The target was a head-tail adaptor protein from Streptosporangiaceae, possibly just one domain of it: MSAFLPTATVAVLRGETTDEYGDLTDSDTPVRGGVPISLIEREQRVFVAAENRYTIVRYIAGRVRPHADIREQDRLRDEATGSIYLVEAVSRPQSPIGRADVRLVLRRVGT

The starting binder was a nanobody (VHH): DVQLQASGGGSVQAGGSLRLSCVASQNILTFLVVGWYRQVPGSQRERVALIVFDDIDYAGSVEGRFTISRDNAKNSIYLQMNNLKPEDSAVYYCRALRYGNYWGQGTQVTVSS

Predicted starting complex, target first:
Amino acid sequence: MSAFLPTATVAVLRGETTDEYGDLTDSDTPVRGGVPISLIEREQRVFVAAENRYTIVRYIAGRVRPHADIREQDRLRDEATGSIYLVEAVSRPQSPIGRADVRLVLRRVGT
Amino acid sequence: DVQLQASGGGSVQAGGSLRLSCVASQNILTFLVVGWYRQVPGSQRERVALIVFDDIDYAGSVEGRFTISRDNAKNSIYLQMNNLKPEDSAVYYCRALRYGNYWGQGTQVTVSS
Repeated sequence: MSAFLPTATVAVLRGETTDEYGDLTDSDTPVRGGVPISLIEREQRVFVAAENRYTIVRYIAGRVRPHADIREQDRLRDEATGSIYLVEAVSRPQSPIGRADVRLVLRRVGT
Repeated sequence: DVQLQASGGGSVQAGGSLRLSCVASQNILTFLVVGWYRQVPGSQRERVALIVFDDIDYAGSVEGRFTISRDNAKNSIYLQMNNLKPEDSAVYYCRALRYGNYWGQGTQVTVSS
């Protein structure tokens, strides 16, 4: 199990609210702040047999401690930069010696 | 563009089994996430089982009863559902994620007591 080495802290934004026109919009009030996170941009080269070529899949890999309570569709705001990341998937790997860090698939979105 | 076709739903008595299939129009190895969600009318769609990177992640309510798998040669993902319960009744949707989300049309699972 790798040591947890956070690269940022994030505020967790969850849910929707109503704007002045009555339309649903994302809530900007954090449910929680100061969450340590490891954010790493990754590329994975994948052979596509049907096309007989390699393609590159780019994504942002996140890791948080097991008790951080990050959920799909949460938006994570980097507290230093303001960058916002949408949580596209959450993986909770098992470990024989305890709860492993939670892995996240993230996509950078607008501010 | 990516198309996903889900199948294998049906009616079964509690304790029974079903196997869902989802066929993708593109190589499933290019996706960061593949898996299954389910939805009961009037409720939000919920996660059932995902393959995320090299990890498999199950909802607690199905762990030990459901098994997700994939067959790369057939561009297919499967959900083997054992020991089915009435609360498993829902429309099951397959999902694939790369730079955007792609969803299948859904397949109905009905479990009678």

Residues are numbered sequentially along each chain, not by an antibody scheme. All structures and outcomes here were computed, so each verdict is a prediction rather than an experimental result.

The site lay mostly on the target's strands. Its Val57, Tyr59 and Val105 formed a hydrophobic patch that met the binder's CDR1 and CDR2. Its acidic Glu72 and Glu88 faced CDR3 and the framework, while its Ser91 and the backbone of Arg92 offered hydrogen bonds to CDR2. Each mutant was compared with the parent sequence, meaning the best design up to that point.

The first mutant was L32F+N101Y. In the binder, Leu32 of CDR1 rested on the target's Val57, Tyr59 and Val105, and Asn101 of CDR3 hydrogen-bonded to the target's Glu88. Under these changes, the predicted affinity moved sharply downward. No reliable binding pose emerged. Both replacements brought in bulky rings, so crowding was a plausible cause, though either could have been responsible.

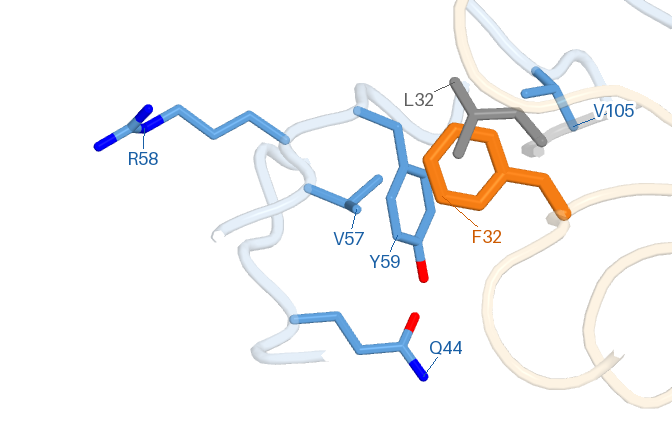
L32F near the target's Val57, Tyr59 and Val105, with the old side chain in gray, the new one in orange and target residues in blue. Throughout, dashed lines are the polar contacts of just the one model drawn; the discussion ignores those that don't recur across predictions.

In N27E+L50K, the binder's Asn27 (CDR1) had hydrogen-bonded to the backbone of the target's Phe47, and Leu50 (CDR2) had only grazed the target's Glu72. My reading of the prediction is that the pair greatly weakened binding. The nanobody could not be placed with confidence. Lysine might seem a natural partner for Glu72, but a charge in a partly buried spot can cost more in lost contact with water than it gains.

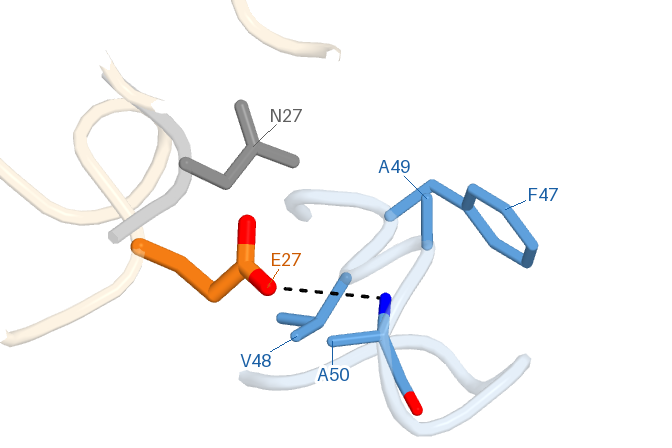
N27E beside the target's Phe47, Val48 and Ala49.

L29W+V33Y altered two CDR1 residues: Leu29, which brushed the target's Val46, and Val33, which lay against its Ala89. The changes were predicted to weaken binding severely, and the complex had no dependable geometry. Perhaps the loop lacked room for one or both large aromatic side chains.

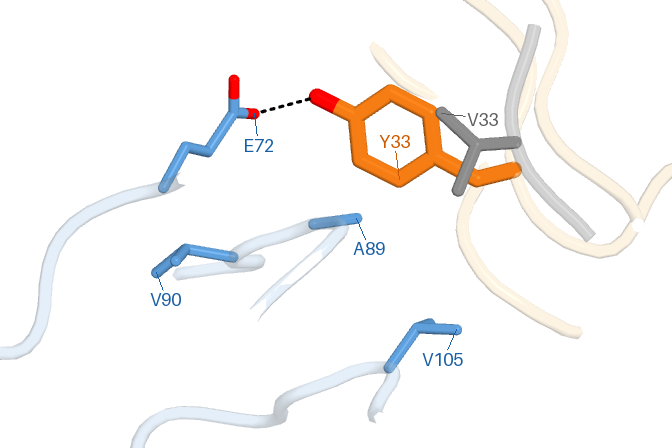
V33Y with the target's Glu72, Ala89, Val90 and Val105.

Next came L32I+Y99D. The binder's Leu32 sat on the hydrophobic patch, and Tyr99 of CDR3 hydrogen-bonded to the backbone of the target's Ile56. Under this pair, the computed affinity moved upward, and the mutant became the parent sequence. Ile32 kept the contacts with the target's Val57, Tyr59 and Val105. Asp99 made no lasting contact, and the binder's Arg95 lost its salt bridge to the target's Glu72. Isoleucine's branched shape may have fitted better, but the contacts did not explain the gain.

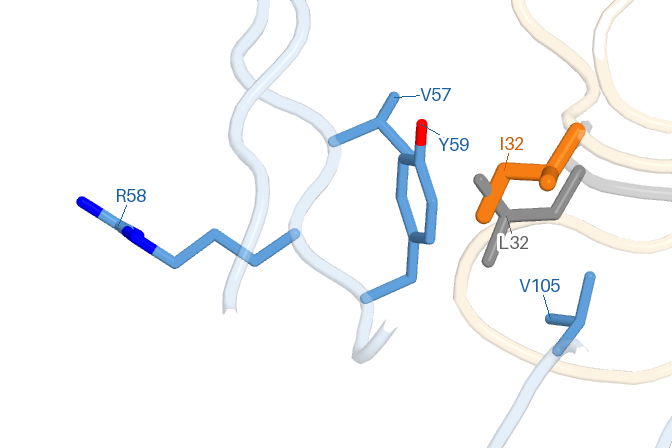
L32I against the target's Val57, Tyr59 and Val105.

In that parent, Asp55 of CDR2 formed a salt bridge with the target's Arg103, and Asn101 still bonded to the target's Glu88. D55N+N101S replaced both. My guess from the prediction is that it left binding about unchanged, and the parent was kept. Asn55 hydrogen-bonded to the target's Ser91 instead, while the shorter Ser101 hardly reached Glu88. Either the old interactions contributed little, or the effects cancelled.

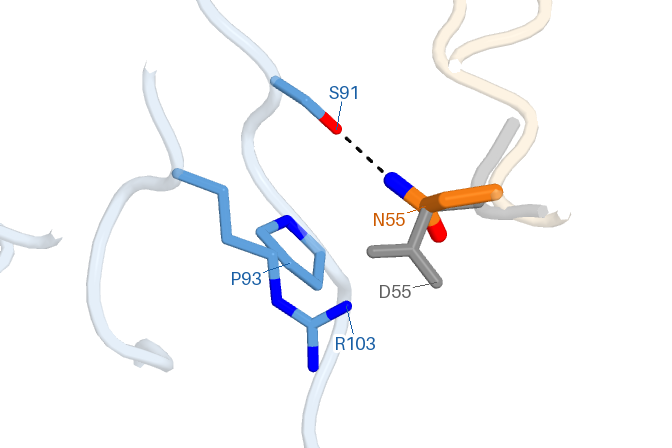
D55N among the target's Ser91, Pro93 and Arg103.

V52G+R95Y changed the binder's Val52 (CDR2), which leaned on the target's Ser91, and Arg95 (CDR3), which held the target's Glu88 through a salt bridge and a backbone hydrogen bond. The pair weakened predicted binding drastically, leaving no trustworthy pose. Tyrosine cannot supply a positive charge and glycine has no side chain to pack, so either loss could have mattered.

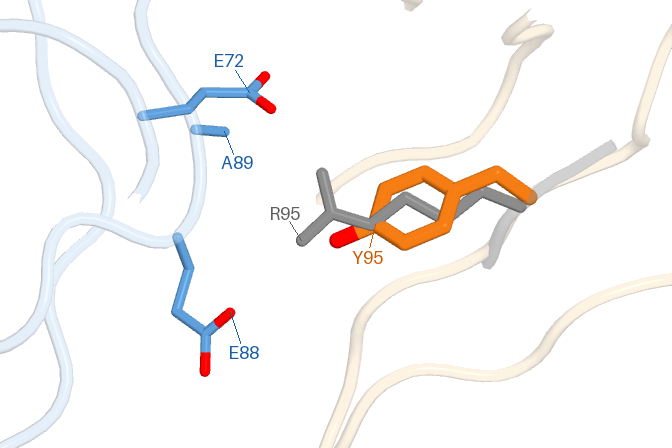
R95Y, laid onto the parent's pose, with the target's Glu72, Glu88 and Ala89.

V52L+D57F stayed within CDR2, where Val52 touched the target's Ser91 and Asp57 hydrogen-bonded to the backbone of its Arg92. Under these changes, the modelled affinity fell steeply, and the binder's position was uncertain. A phenylalanine side chain cannot make that hydrogen bond, and the longer leucine may have added crowding.

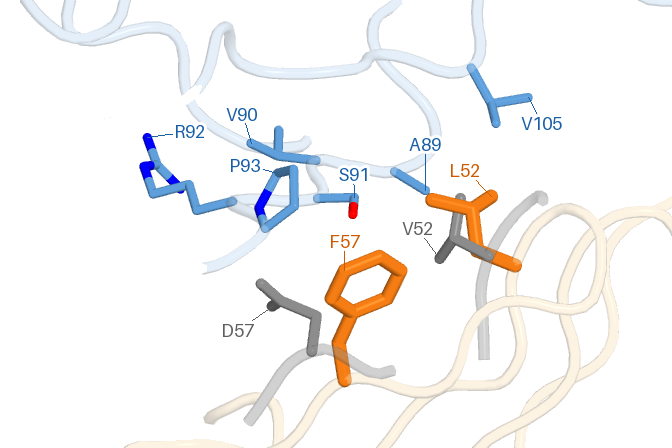
D57F and V52L along the target's Ala89, Val90, Ser91, Arg92 and Pro93.

In L50F+R95I, the binder's Leu50 had lightly touched the target's Glu72 and Ala89, and Arg95 had paired with its Glu88. I take the prediction to mean that binding became much weaker. No convincing complex formed. Placing only hydrophobic side chains here probably left the target's carboxylates short of partners.

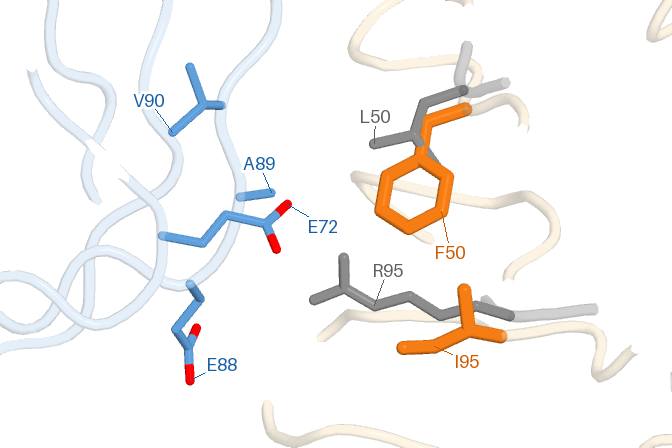
R95I and L50F near the target's Glu72, Glu88 and Ala89.

N27I+F53M replaced the binder's Asn27, bonded to the backbone of the target's Phe47, and Phe53 of CDR2, which lay on the target's Tyr59 and Val105. The changes had essentially no effect on predicted binding and were not kept. Ile27 settled against the target's Val48, Met53 retained Tyr59, and the binder's Val52 picked up the target's Ala89. New hydrophobic contacts may have offset the lost ones.

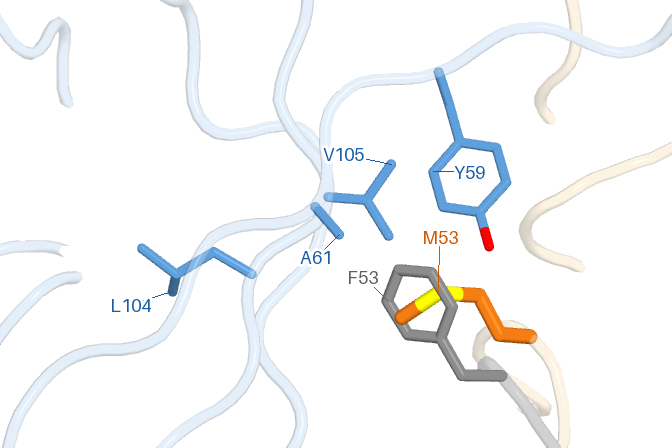
F53M with the target's Tyr59, Ala61, Leu104 and Val105.

V33A+D55N shortened the binder's Val33, which rested on the target's Ala89, and removed the charge of Asp55, the partner of the target's Arg103. Under this pair, the predicted affinity rose, giving a new parent sequence. Ala33 had no consistent contact, Asn55 bonded to the target's Ser91 and touched its Pro93, and the binder's Arg95 regained the target's Glu72. D55N had been neutral alongside N101S, which hinted that the smaller residue at 33 let the surfaces settle, but V33A was never tested alone.

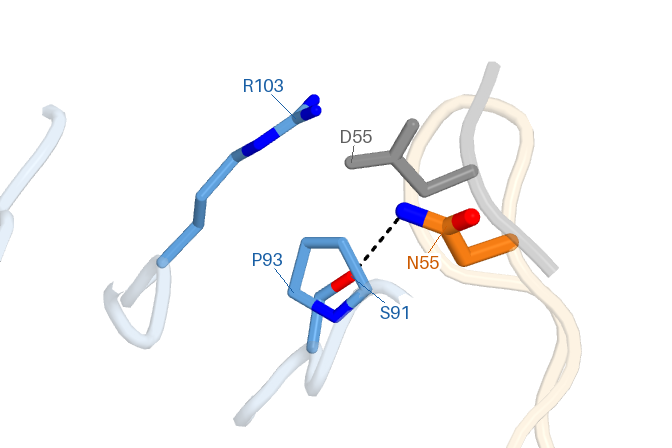
D55N with the target's Ser91, Pro93 and Arg103.

I32V+F53Y changed two binder residues on the hydrophobic patch: Ile32 covered Val57, Tyr59 and Val105, and Phe53 shared the latter two. My guess from the calculation is that binding stayed much the same, so the parent stood. Val32 no longer reached Val57, while Tyr53 added contact with the target's Arg103 and a hydrogen bond to its Leu104 backbone. The binder's Val52 and Asp99 also gained contacts, but its Asp57 lost the bond to the target's Arg92. Gains and losses apparently balanced.

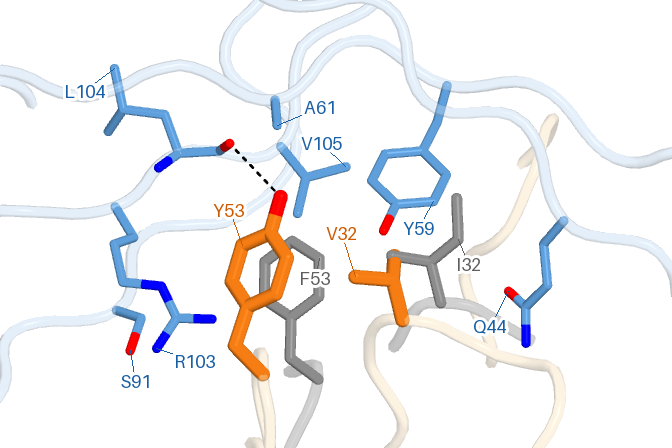
F53Y and I32V near the target's Tyr59, Arg103, Leu104 and Val105.

In D57N+N101S, the binder's Asp57 had touched the target's Ser91 and bonded to its Arg92 backbone, and Asn101 had bonded to its Glu88. The pair improved predicted binding and was carried forward. Asn57 kept both contacts and added a hydrogen bond to Ser91, while Ser101 only skimmed Glu88. The binder's framework Arg47, no longer close to the like-charged Arg92, gained a salt bridge with the target's Glu72 and a bond to its Val90 backbone. An amide can both donate and accept hydrogen bonds, which may have suited this strand, although the two changes were not separated.

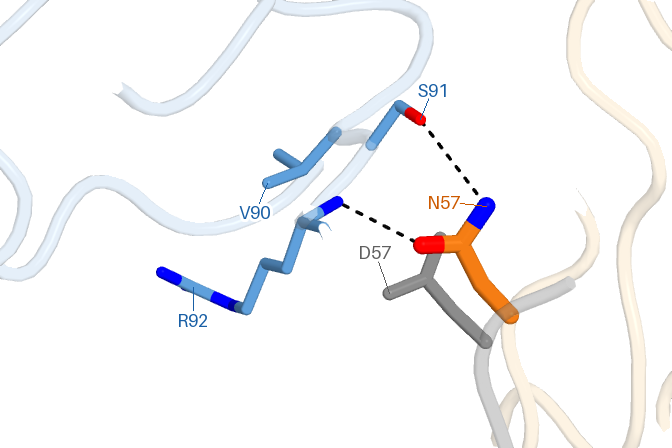
D57N beside the target's Val90, Ser91 and Arg92.

N57Q+R95K made two conservative changes. The binder's Asn57 held the target's Ser91 and Arg92, and Arg95 bridged its Glu72 and Glu88. Under them, the computed affinity dropped a long way, and no pose could be trusted. Glutamine may have overshot the hydrogen-bond partners, or lysine's single amino group may have failed to replace arginine's broad guanidinium.

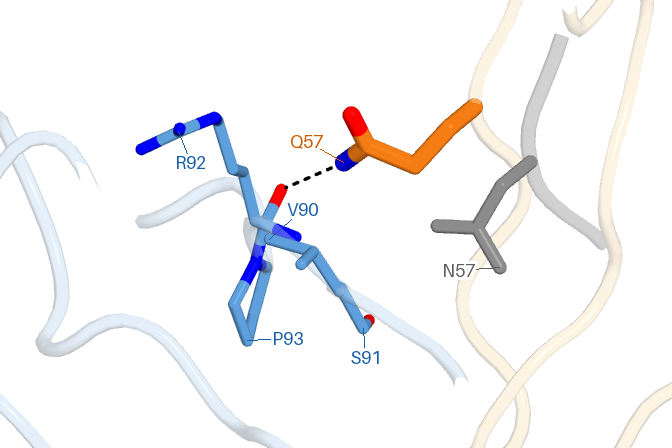
N57Q with the target's Val90, Ser91, Arg92 and Pro93.

T30D+R95H changed Thr30 of CDR1, which lay against the target's Thr55, along with the binder's bridging Arg95. My reading is that predicted binding weakened greatly. The pose was again unresolved. Histidine is shorter than arginine and mostly uncharged, and aspartate brought a charge to a largely nonpolar surface, so both were suspects.

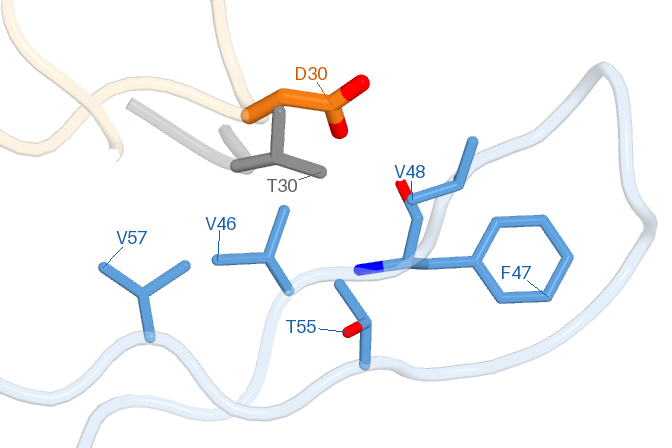
T30D near the target's Val46, Val48, Thr55 and Val57.

R95K+G100R paired a change at the binder's Arg95, between the two target glutamates, with one at Gly100 of CDR3, which scarcely touched Glu88. It was predicted to weaken binding heavily, though contacts could be read this time. Lys95 kept the Glu72 salt bridge and the bond to the Glu88 backbone, but lost the Glu88 salt bridge, and Arg100 did not take it over. The binder's Thr30 also lost the target's Thr55, and its Arg47 lost the bridge to Glu72. Lysine seemed unable to span both acids, although losing glycine's flexibility could also have hurt.

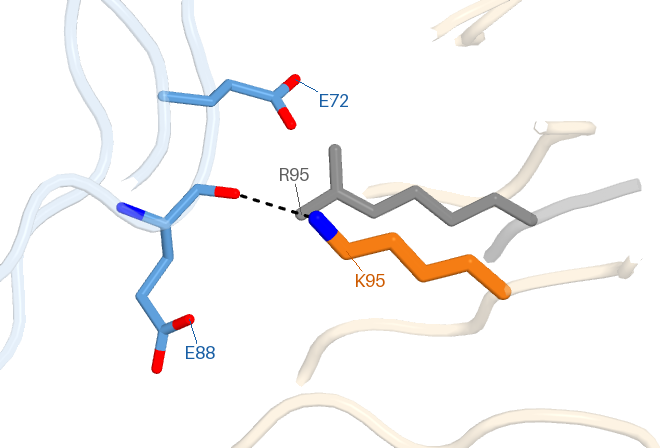
R95K with the target's Glu72 and Glu88.

In I32F+R95S, the binder's Ile32 had covered the hydrophobic patch and Arg95 had joined the target's two glutamates. Under these changes, the predicted affinity moved far downward, with no credible pose. Serine was presumably too short and lacked the charge, and phenylalanine, as in the first mutant, may have been too bulky.

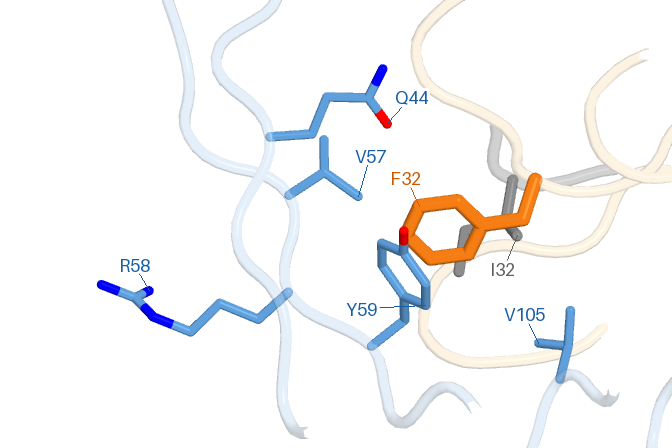
I32F over the target's Val57, Tyr59 and Val105.

The best design overall carried L32I+V33A+D55N+D57N+Y99D+N101S. Its predicted binding was far better than that of the start, with moderate confidence in the modelled interface.

Its sequence was: DVQLQASGGGSVQAGGSLRLSCVASQNILTFIAVGWYRQVPGSQRERVALIVFDNINYAGSVEGRFTISRDNAKNSIYLQMNNLKPEDSAVYYCRALRDGSYWGQGTQVTVSS

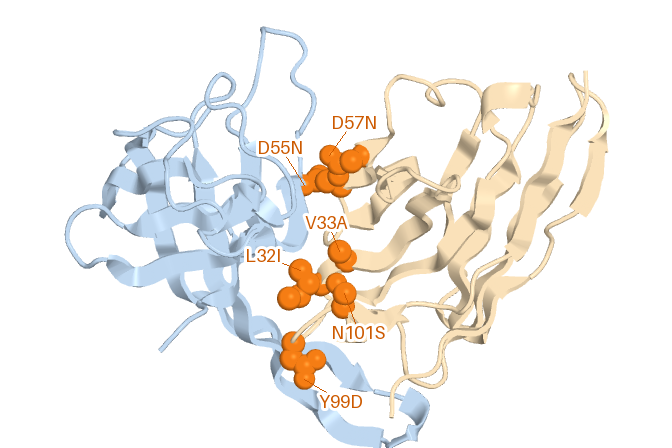
The final complex, with the target in pale blue, the binder in pale orange and the side chains that differ from the start as orange spheres.

Taken together, the predictions favored arginine at binder position 95, reaching the target's Glu72 and Glu88, with Tyr37 and Arg47 supporting it at Glu72. Every mutant that replaced it fared far worse, even with lysine, though each carried a second change. On the target's Val57, Tyr59 and Val105, they favored a branched aliphatic residue at 32, beside Phe53, where methionine and tyrosine also appeared tolerable. Along the target's Ser91 and Arg92, they favored valine at 52 and a short amide at 57. The binder's Asn27, Thr30 and Leu97 completed the interface, while a small residue at 33 went with a gain, and the original hydrogen bonds from 99 and 101 seemed dispensable. With the caution that changes always came in pairs, the predictions argued against aromatic rings at 29, 32, 33, 50 and 57, and against new charges at 27, 30, 50 and 100.